The target is the Co2+/Mg2+ efflux protein ApaG from a Flavobacteriales bacterium: MESLTTEGVEVTVKNNFEEELSDPTKPEFIFSYQISIKNDNNYPIQLLSRKWFVFDSKGDHYEVEGNGVIGKQPKLNPENSHKYESGTSLTSPIGRMRGYYIMENMISKEKFKVYIPEFDLIAPFVLN

The starting binder is a nanobody, numbered sequentially along its chain: EVQLVESGGGLVQAGGSLRLSCVASGITGKLLVVAWYRQPPGNERDWVATIGVYTTNYADSVKGRFTVSRDNAKNTLYLQMNSLEPEDTATYYCWDENRQIWGQGTLVTVSS

In silico complex, binder last:
Amino acid sequence: MESLTTEGVEVTVKNNFEEELSDPTKPEFIFSYQISIKNDNNYPIQLLSRKWFVFDSKGDHYEVEGNGVIGKQPKLNPENSHKYESGTSLTSPIGRMRGYYIMENMISKEKFKVYIPEFDLIAPFVLN
Amino acid sequence: EVQLVESGGGLVQAGGSLRLSCVASGITGKLLVVAWYRQPPGNERDWVATIGVYTTNYADSVKGRFTVSRDNAKNTLYLQMNSLEPEDTATYYCWDENRQIWGQGTLVTVSS
């Protein structure tokens, strides 16, 4: 579990290797991740968009971006949290993800980046 | 080439049901996070539902009426649409989150 706070917004990530969905012979290594976003500011914010950078140990990388998360641009009042789940596929059993959200201060209308903590994607069988 | 192909659209009376399918072709892996969007005539694409690894999420306008499911053996996702309303008239698109690709769309027309 990794956590990072940017400008009063705490992002926490937990990920799991999904052995039953994975197939090393293809190869296909599937990971799920759960994100919690908490607003520790005294003003309401709205998540507008996200960008992910996905790397695997073979040197491949790709990007995922779009408006919102899971179809939503959640509004977070002070002390509120938003949680969601997603997943990714690697062609190797070891990788890494990082990224950021674009947030808006709903009072000032200023936009700012909130960083997602970098986390490793490691299939347990790699750890002897 | 990787393609998503939607099917199952058509003309239906208000209160009716349709089941849409999204089949992936040209891929070697699974569809993990797939979203359904719809574009009413002359409007922007609106999010409808997302099926992820563990969870499904629905837009408020379709909760209780629409259900997303998957068949991993066929690499196929479904959208069961019940209690259809004229406001559900749109071209429905499948979106693969990880591959960042859209399907071609299937038209649903709900008559009053």

All the structures and binding outcomes here come from computation, and none has been measured.

We begin with the swap T50V, using the starting design as the parent. T50, in the binder's CDR2, rests against the target's I70. The variant ranks far lower. Valine still reaches I70, but the binder's K30, N57 and Q100 each lose a contact. Since valine is nearly the shape of threonine, the missing hydroxyl is the likely cause.

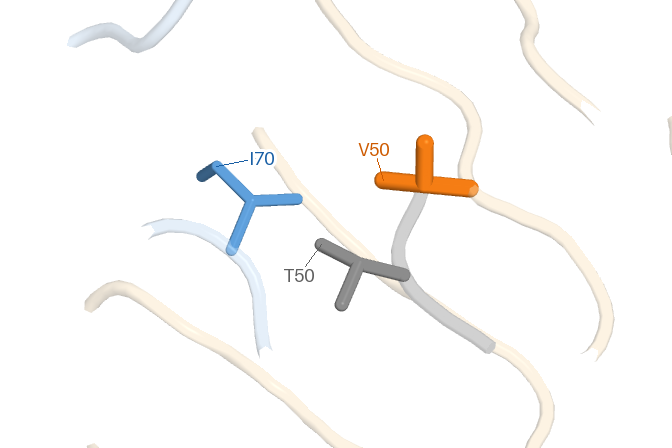
T50V beside the target's I70, with the old side chain in gray, the new one in orange and the target in blue. Here and below, any dashes link polar atoms that lie close in one sampled model; the text counts only contacts that most of the models share.

N57K changes another CDR2 residue that leans on the target's I70. The modelled interaction gets much weaker. Lysine leaves I70 and only grazes the target's K83, while contacts rearrange elsewhere. A long, positively charged side chain may be a poor match for a surface that already carries lysines.

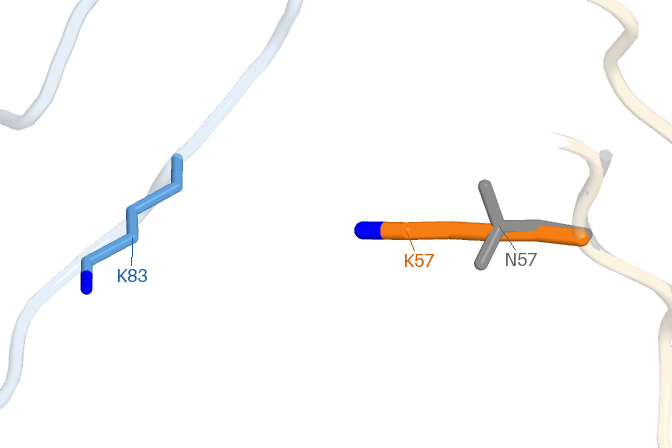
N57K near the target's K83, with the old binder superimposed on the new pose.

Over in CDR1, L32 nestles against the target's I30, T88 and S89. With L32M, the design ranks far below the parent. Methionine keeps I30 but turns toward the target's L21, F31, S32 and G87, and the binder's K30 loses its hydrogen bond to the L21 backbone. The longer side chain touches more residues, apparently at its neighbour's expense.

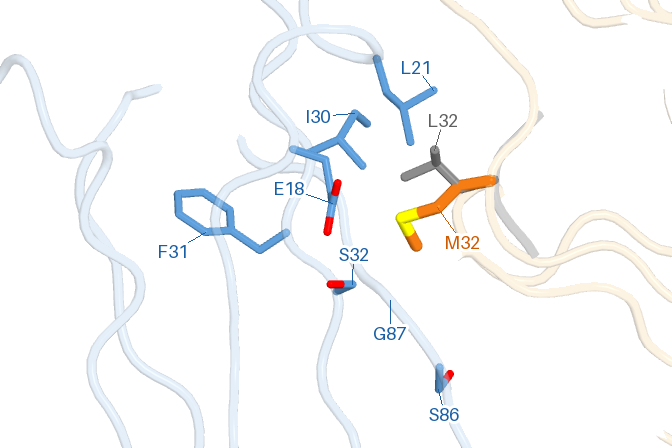
L32M among the target's L21, I30, F31, S32 and G87, with the old binder superimposed on the new pose.

Now take two swaps together, V33I and T50N. The binder's V33 lies against the target's S86 and G87, and T50 against I70. The ranking hardly moves, so the parent stays. Both new residues touch I70, and isoleucine keeps S86. This fits a preference for a polar group at position 50, though one swap could be offsetting the other.

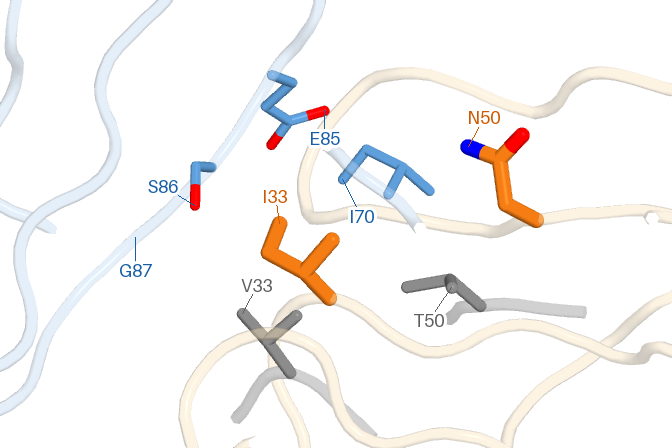
V33I and T50N with the target's I70, E85, S86 and G87.

T55S removes a methyl group from a CDR2 threonine that hydrogen-bonds to the target's E85 through both backbone and side chain. This variant ranks lower. Serine retains a hydroxyl, yet makes only glancing contact with E85. Threonine's branch probably helps hold the residue in position for those bonds.

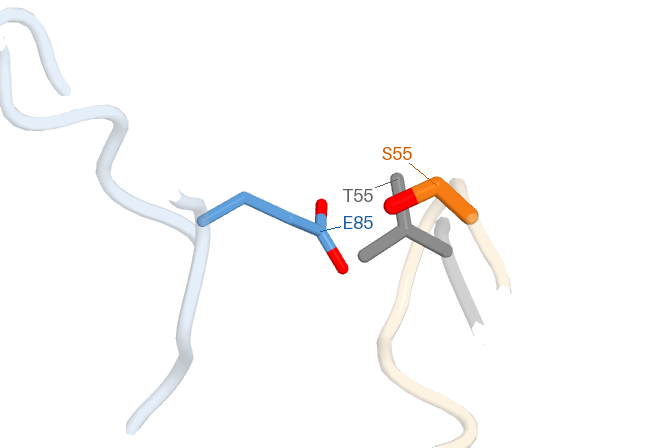
T55S next to the target's E85.

With N57M, we again replace the asparagine that sits against the target's I70. The result is a much weaker modelled interaction. Methionine touches both I70 and the target's K72, but the binder's K30 and Q100 each give up a contact. Taken with the lysine result, this suggests that the position prefers a short polar residue to a long one, charged or not.

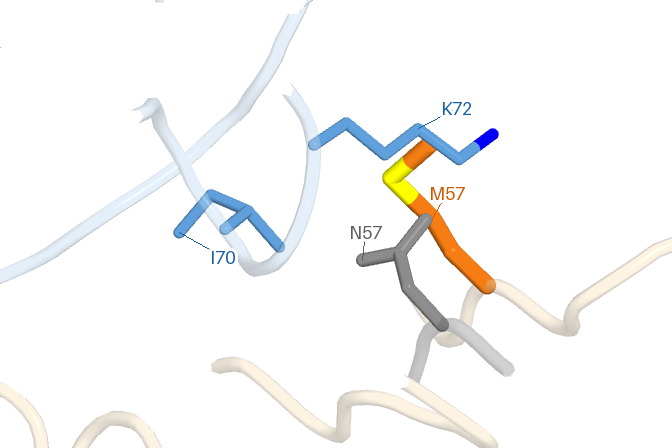
N57M with the target's I70 and K72.

Consider L32F together with Y54D. The binder's L32 touches the target's I30, T88 and S89, while Y54, in CDR2, lies against the target's E18, S32 and E85 and hydrogen-bonds to both glutamates. The pair ranks far lower. The binder shifts, phenylalanine moves to the target's L21, S32 and E85, and aspartate finds no lasting partner. Repulsion from the glutamates is plausible, as is crowding by the ring, but we cannot separate them here.

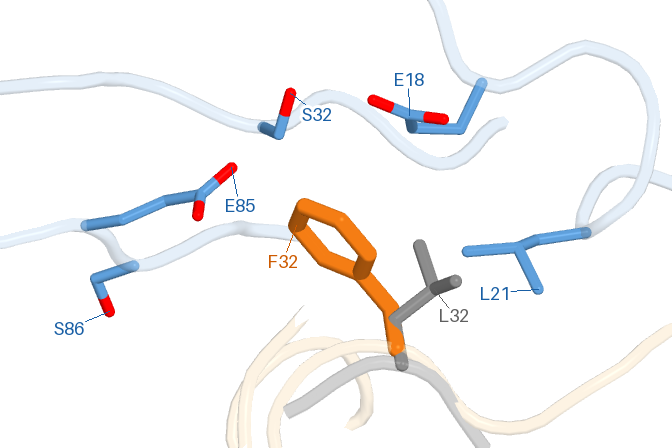
L32F near the target's L21, S32 and E85, with the old binder superimposed on the new pose.

In CDR3, E97Y and N98L replace a glutamate that forms a salt bridge with the target's R50 and an asparagine that hydrogen-bonds to the target's G87 backbone. The design drops far down the ranking. Its placement on the target is too uncertain to read contacts from. Neither new side chain can reproduce the original bond, which may be why.

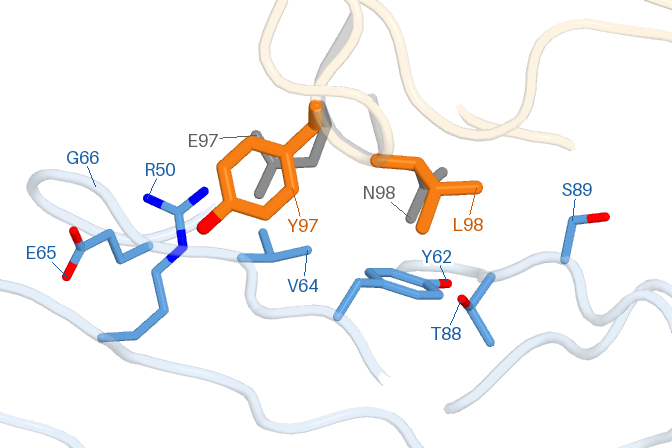
E97Y and N98L near the target's R50, V64 and T88, with the variant overlaid on the parent's pose.

Y54H puts a smaller ring in place of the tyrosine that contacts the target's E18, S32 and E85. The modelled interaction gets stronger, and this variant becomes the parent. Histidine keeps the packing and hydrogen bond with E18 and the backbone hydrogen bond to E85, while giving up packing against S32 and E85. A compact polar ring that can take up a positive charge may suit this acidic patch, although no added contact accounts for the gain.

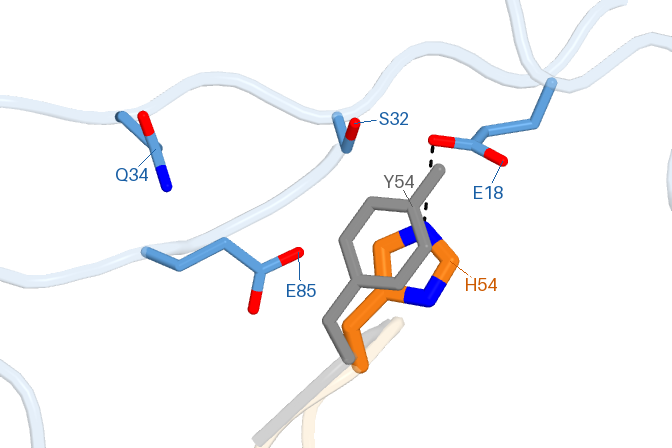
Y54H among the target's E18, S32, Q34 and E85.

Further along CDR2, Y58E replaces a tyrosine that just brushes the target's K72. The variant ranks about level with the parent and is not kept. Glutamate makes no persistent contact, despite the nearby lysine, so this side chain probably contributes little to the interface.

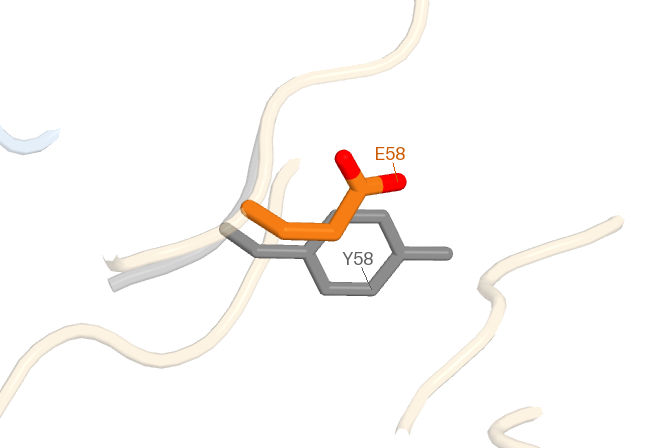
Y58E, with no target residue near enough to be drawn.

Here is L32F alone, replacing the leucine that rests on the target's I30, T88 and S89. It ranks far lower. Phenylalanine lies along the target's G87, T88 and S89 but misses I30, and the binder's E97 loses contact with the target's V64. As with methionine, the side chain may extend too far to sit comfortably.

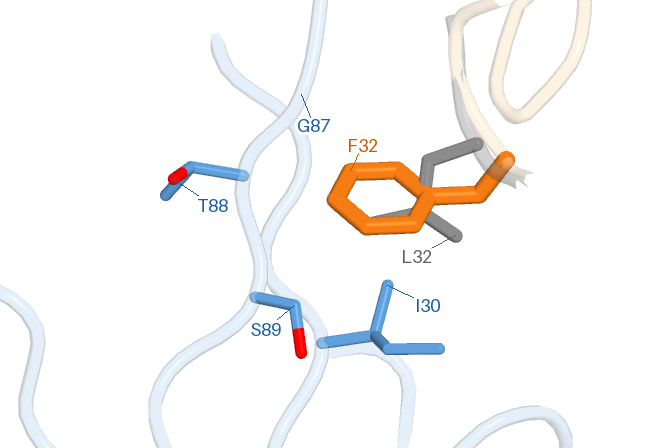
L32F with the target's I30, G87, T88 and S89.

G52F and N98I change two loops at once. In CDR2, G52 scarcely reaches the target's E85; in CDR3, N98 bonds to the target's G87 backbone. The modelled interaction weakens sharply. Phenylalanine spreads over the target's S32 and E85 through G87, isoleucine touches T88, and the binder's H54 loses its hydrogen bond to the target's E18. Crowding in CDR2, loss of the asparagine's bond, or both could be responsible.

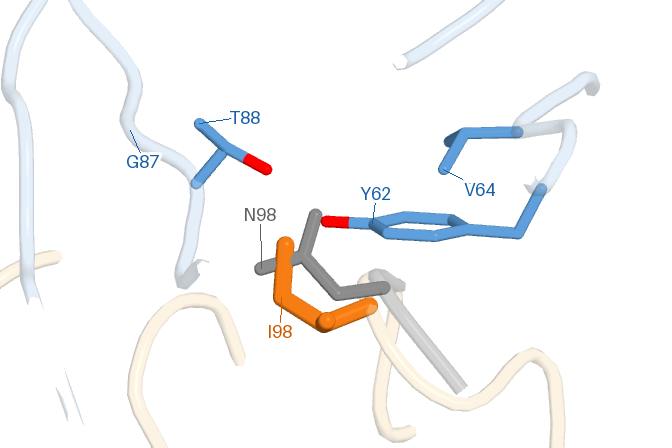
N98I with the target's Y62, V64, G87 and T88.

Next, V53R accompanies N98E. The binder's V53, in CDR2, sits against the target's E18 and S32, and N98 supplies that hydrogen bond to G87. This variant falls far below the parent in rank. No reliable binding arrangement emerges, so we have only chemistry to go on: arginine may be too large, and a charged glutamate cannot donate a hydrogen bond as asparagine can.

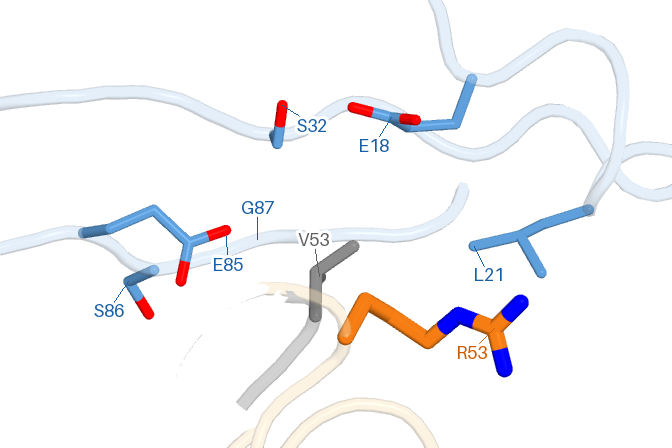
V53R near the target's E18, L21, S32 and E85, with the variant overlaid on the parent's pose.

L32D and G52A replace the leucine against the target's I30, T88 and S89 and the glycine that skims the target's E85. The variant ranks higher and takes over as the parent. Aspartate keeps T88 and hydrogen-bonds to both the backbone and side chain of S89. Alanine rests on E85, and the binder's V53 and T55 gain backbone hydrogen bonds to that residue. The added methyl may steady CDR2 along the target's strand, though this pair alone cannot assign the credit.

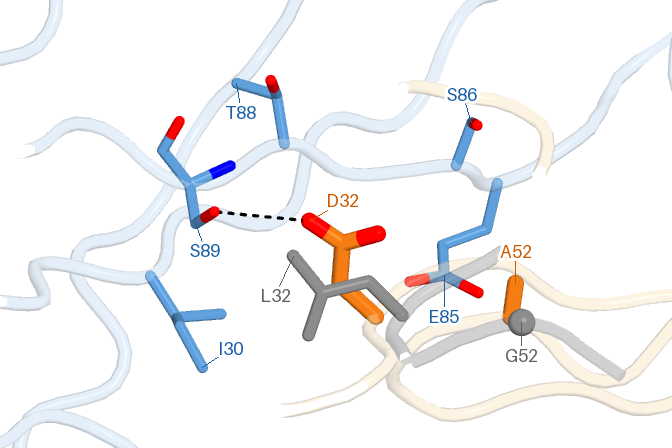
L32D and G52A with the target's I30, E85, S86, T88 and S89.

N57K and N98Y exchange two binder asparagines, the first touching the target's I70, the second bonding to its G87 and touching its T88. The modelled interaction becomes far weaker. The binder cannot be placed with any certainty. N57K was already costly alone in an earlier parent, so we cannot tell how much the tyrosine matters.

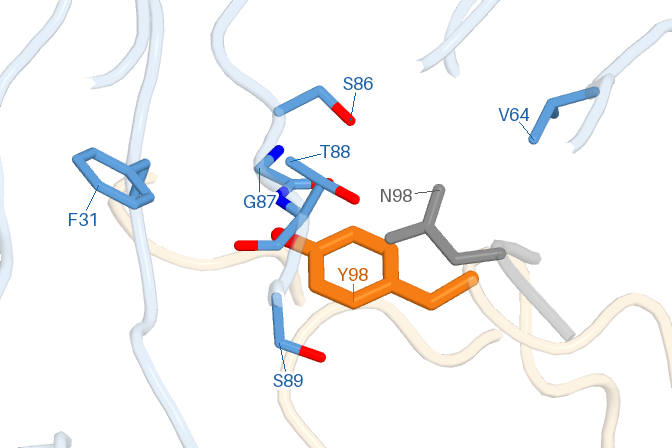
N98Y near the target's V64, G87 and T88, with the variant overlaid on the parent's pose.

D32T removes the charge from the binder residue that touches the target's T88 and hydrogen-bonds to its S89. The ranking is essentially unchanged, and the parent keeps aspartate. Threonine lies against the target's G87 and T88 without the S89 bonds. Neither those bonds nor the charge seems essential, and being small and polar may be enough.

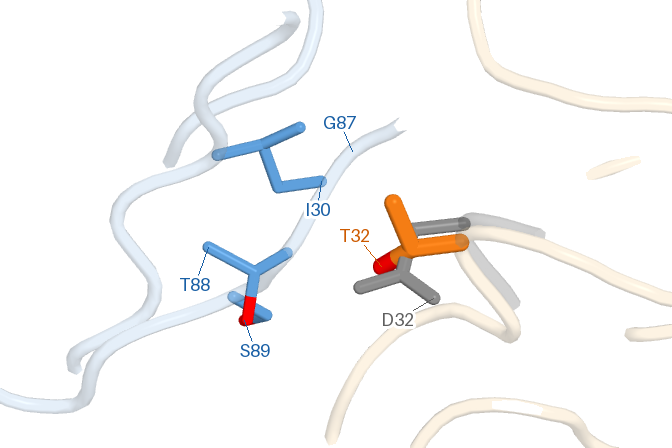
D32T with the target's I30, G87, T88 and S89.

A52G takes away the methyl group that rests on the target's E85. The variant ranks far lower. Glycine hardly meets E85, the binder's V53 loses its backbone bond there, and the binder's K30 loses its salt bridge to the target's E28. This isolates alanine as important when D32 is present, probably because it both fills a small gap and makes the loop less flexible.

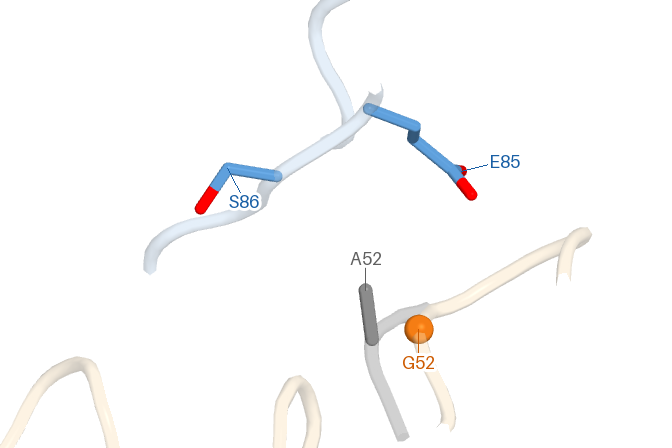
A52G beside the target's E85 and S86.

Now pair D32L with V53I. The binder's D32 engages the target's T88 and S89, while V53 touches the target's E18 and S32 and makes a backbone bond to E85. The modelled interaction gets weaker. Leucine contacts the target's I30, G87 and T88, and isoleucine adds L21, but the binder's framework residue W47 loses the target's I70. The extra bulk may disturb the fit, though neither swap can be blamed individually.

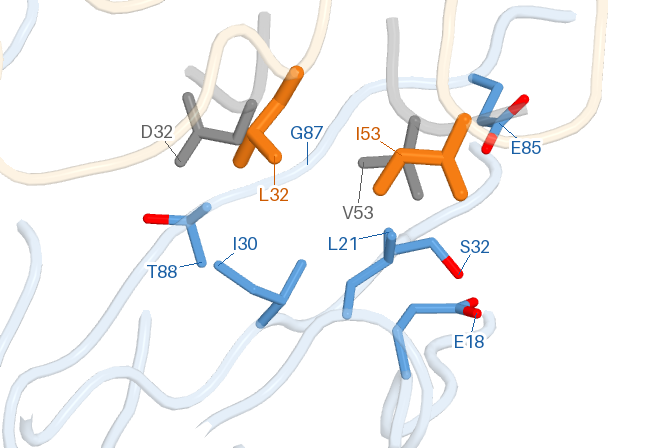
D32L and V53I among the target's E18, L21, I30, S32, E85, G87 and T88.

V53I also appears with H54Y. The binder's valine touches the target's E18 and S32, its histidine hydrogen-bonds to E18, and both make backbone bonds to the target's E85. This variant ranks about the same, and the parent stays. Isoleucine trades E18 for the target's G87, tyrosine bonds to E18, and both backbone bonds survive. That preserved pattern may explain the tolerance, or the swaps may cancel each other.

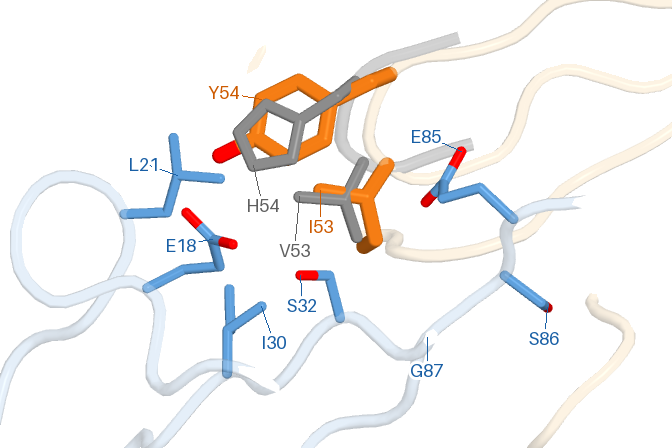
V53I and H54Y with the target's E18, S32, E85 and G87.

The best design overall carries L32D, G52A and Y54H, and it ranks far higher than the start, with a confidently predicted interface. Its sequence is: EVQLVESGGGLVQAGGSLRLSCVASGITGKLDVVAWYRQPPGNERDWVATIAVHTTNYADSVKGRFTVSRDNAKNTLYLQMNSLEPEDTATYYCWDENRQIWGQGTLVTVSS

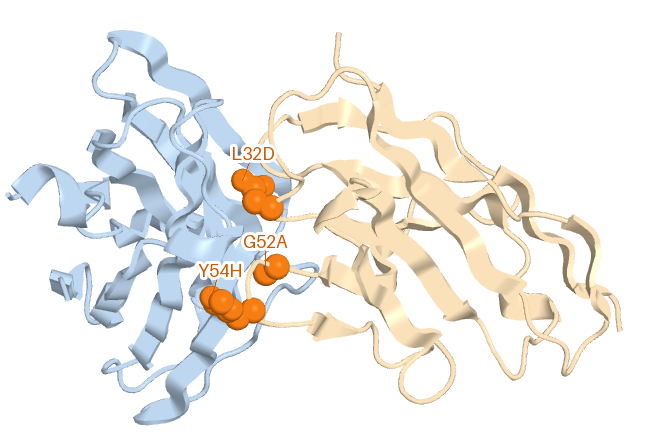
The final complex, with the target in pale blue, the binder in pale orange and the side chains from L32D, G52A and Y54H as orange spheres.

So what does this target want from a binder? The predictions favor a CDR2 held against the target's E85 by backbone hydrogen bonds from binder positions 53 to 55. They favor alanine over glycine at 52, a branched hydrophobic residue at 53, and threonine over serine at 55. At 54 they favor a ring that can hydrogen-bond to the target's E18, with histidine ahead of tyrosine when compared directly.

In CDR1, the preferred models have K30 paired with the target's E28 and a small polar residue, aspartate or threonine, at 32. Around the target's I70, they keep the binder's W47 and short polar side chains at 50 and 57. In CDR3, they retain E97 for the target's R50 and N98 for its G87 backbone, although these two were only ever changed in double swaps.

The predictions disfavor long or aromatic side chains at binder position 32, long ones at 57 and valine at 50. With less certainty, they also disfavor bulk at 52, arginine at 53 and an acid at 54. Throughout, compact side chains that preserve the backbone bonds tend to rank above larger ones that simply touch more of the target.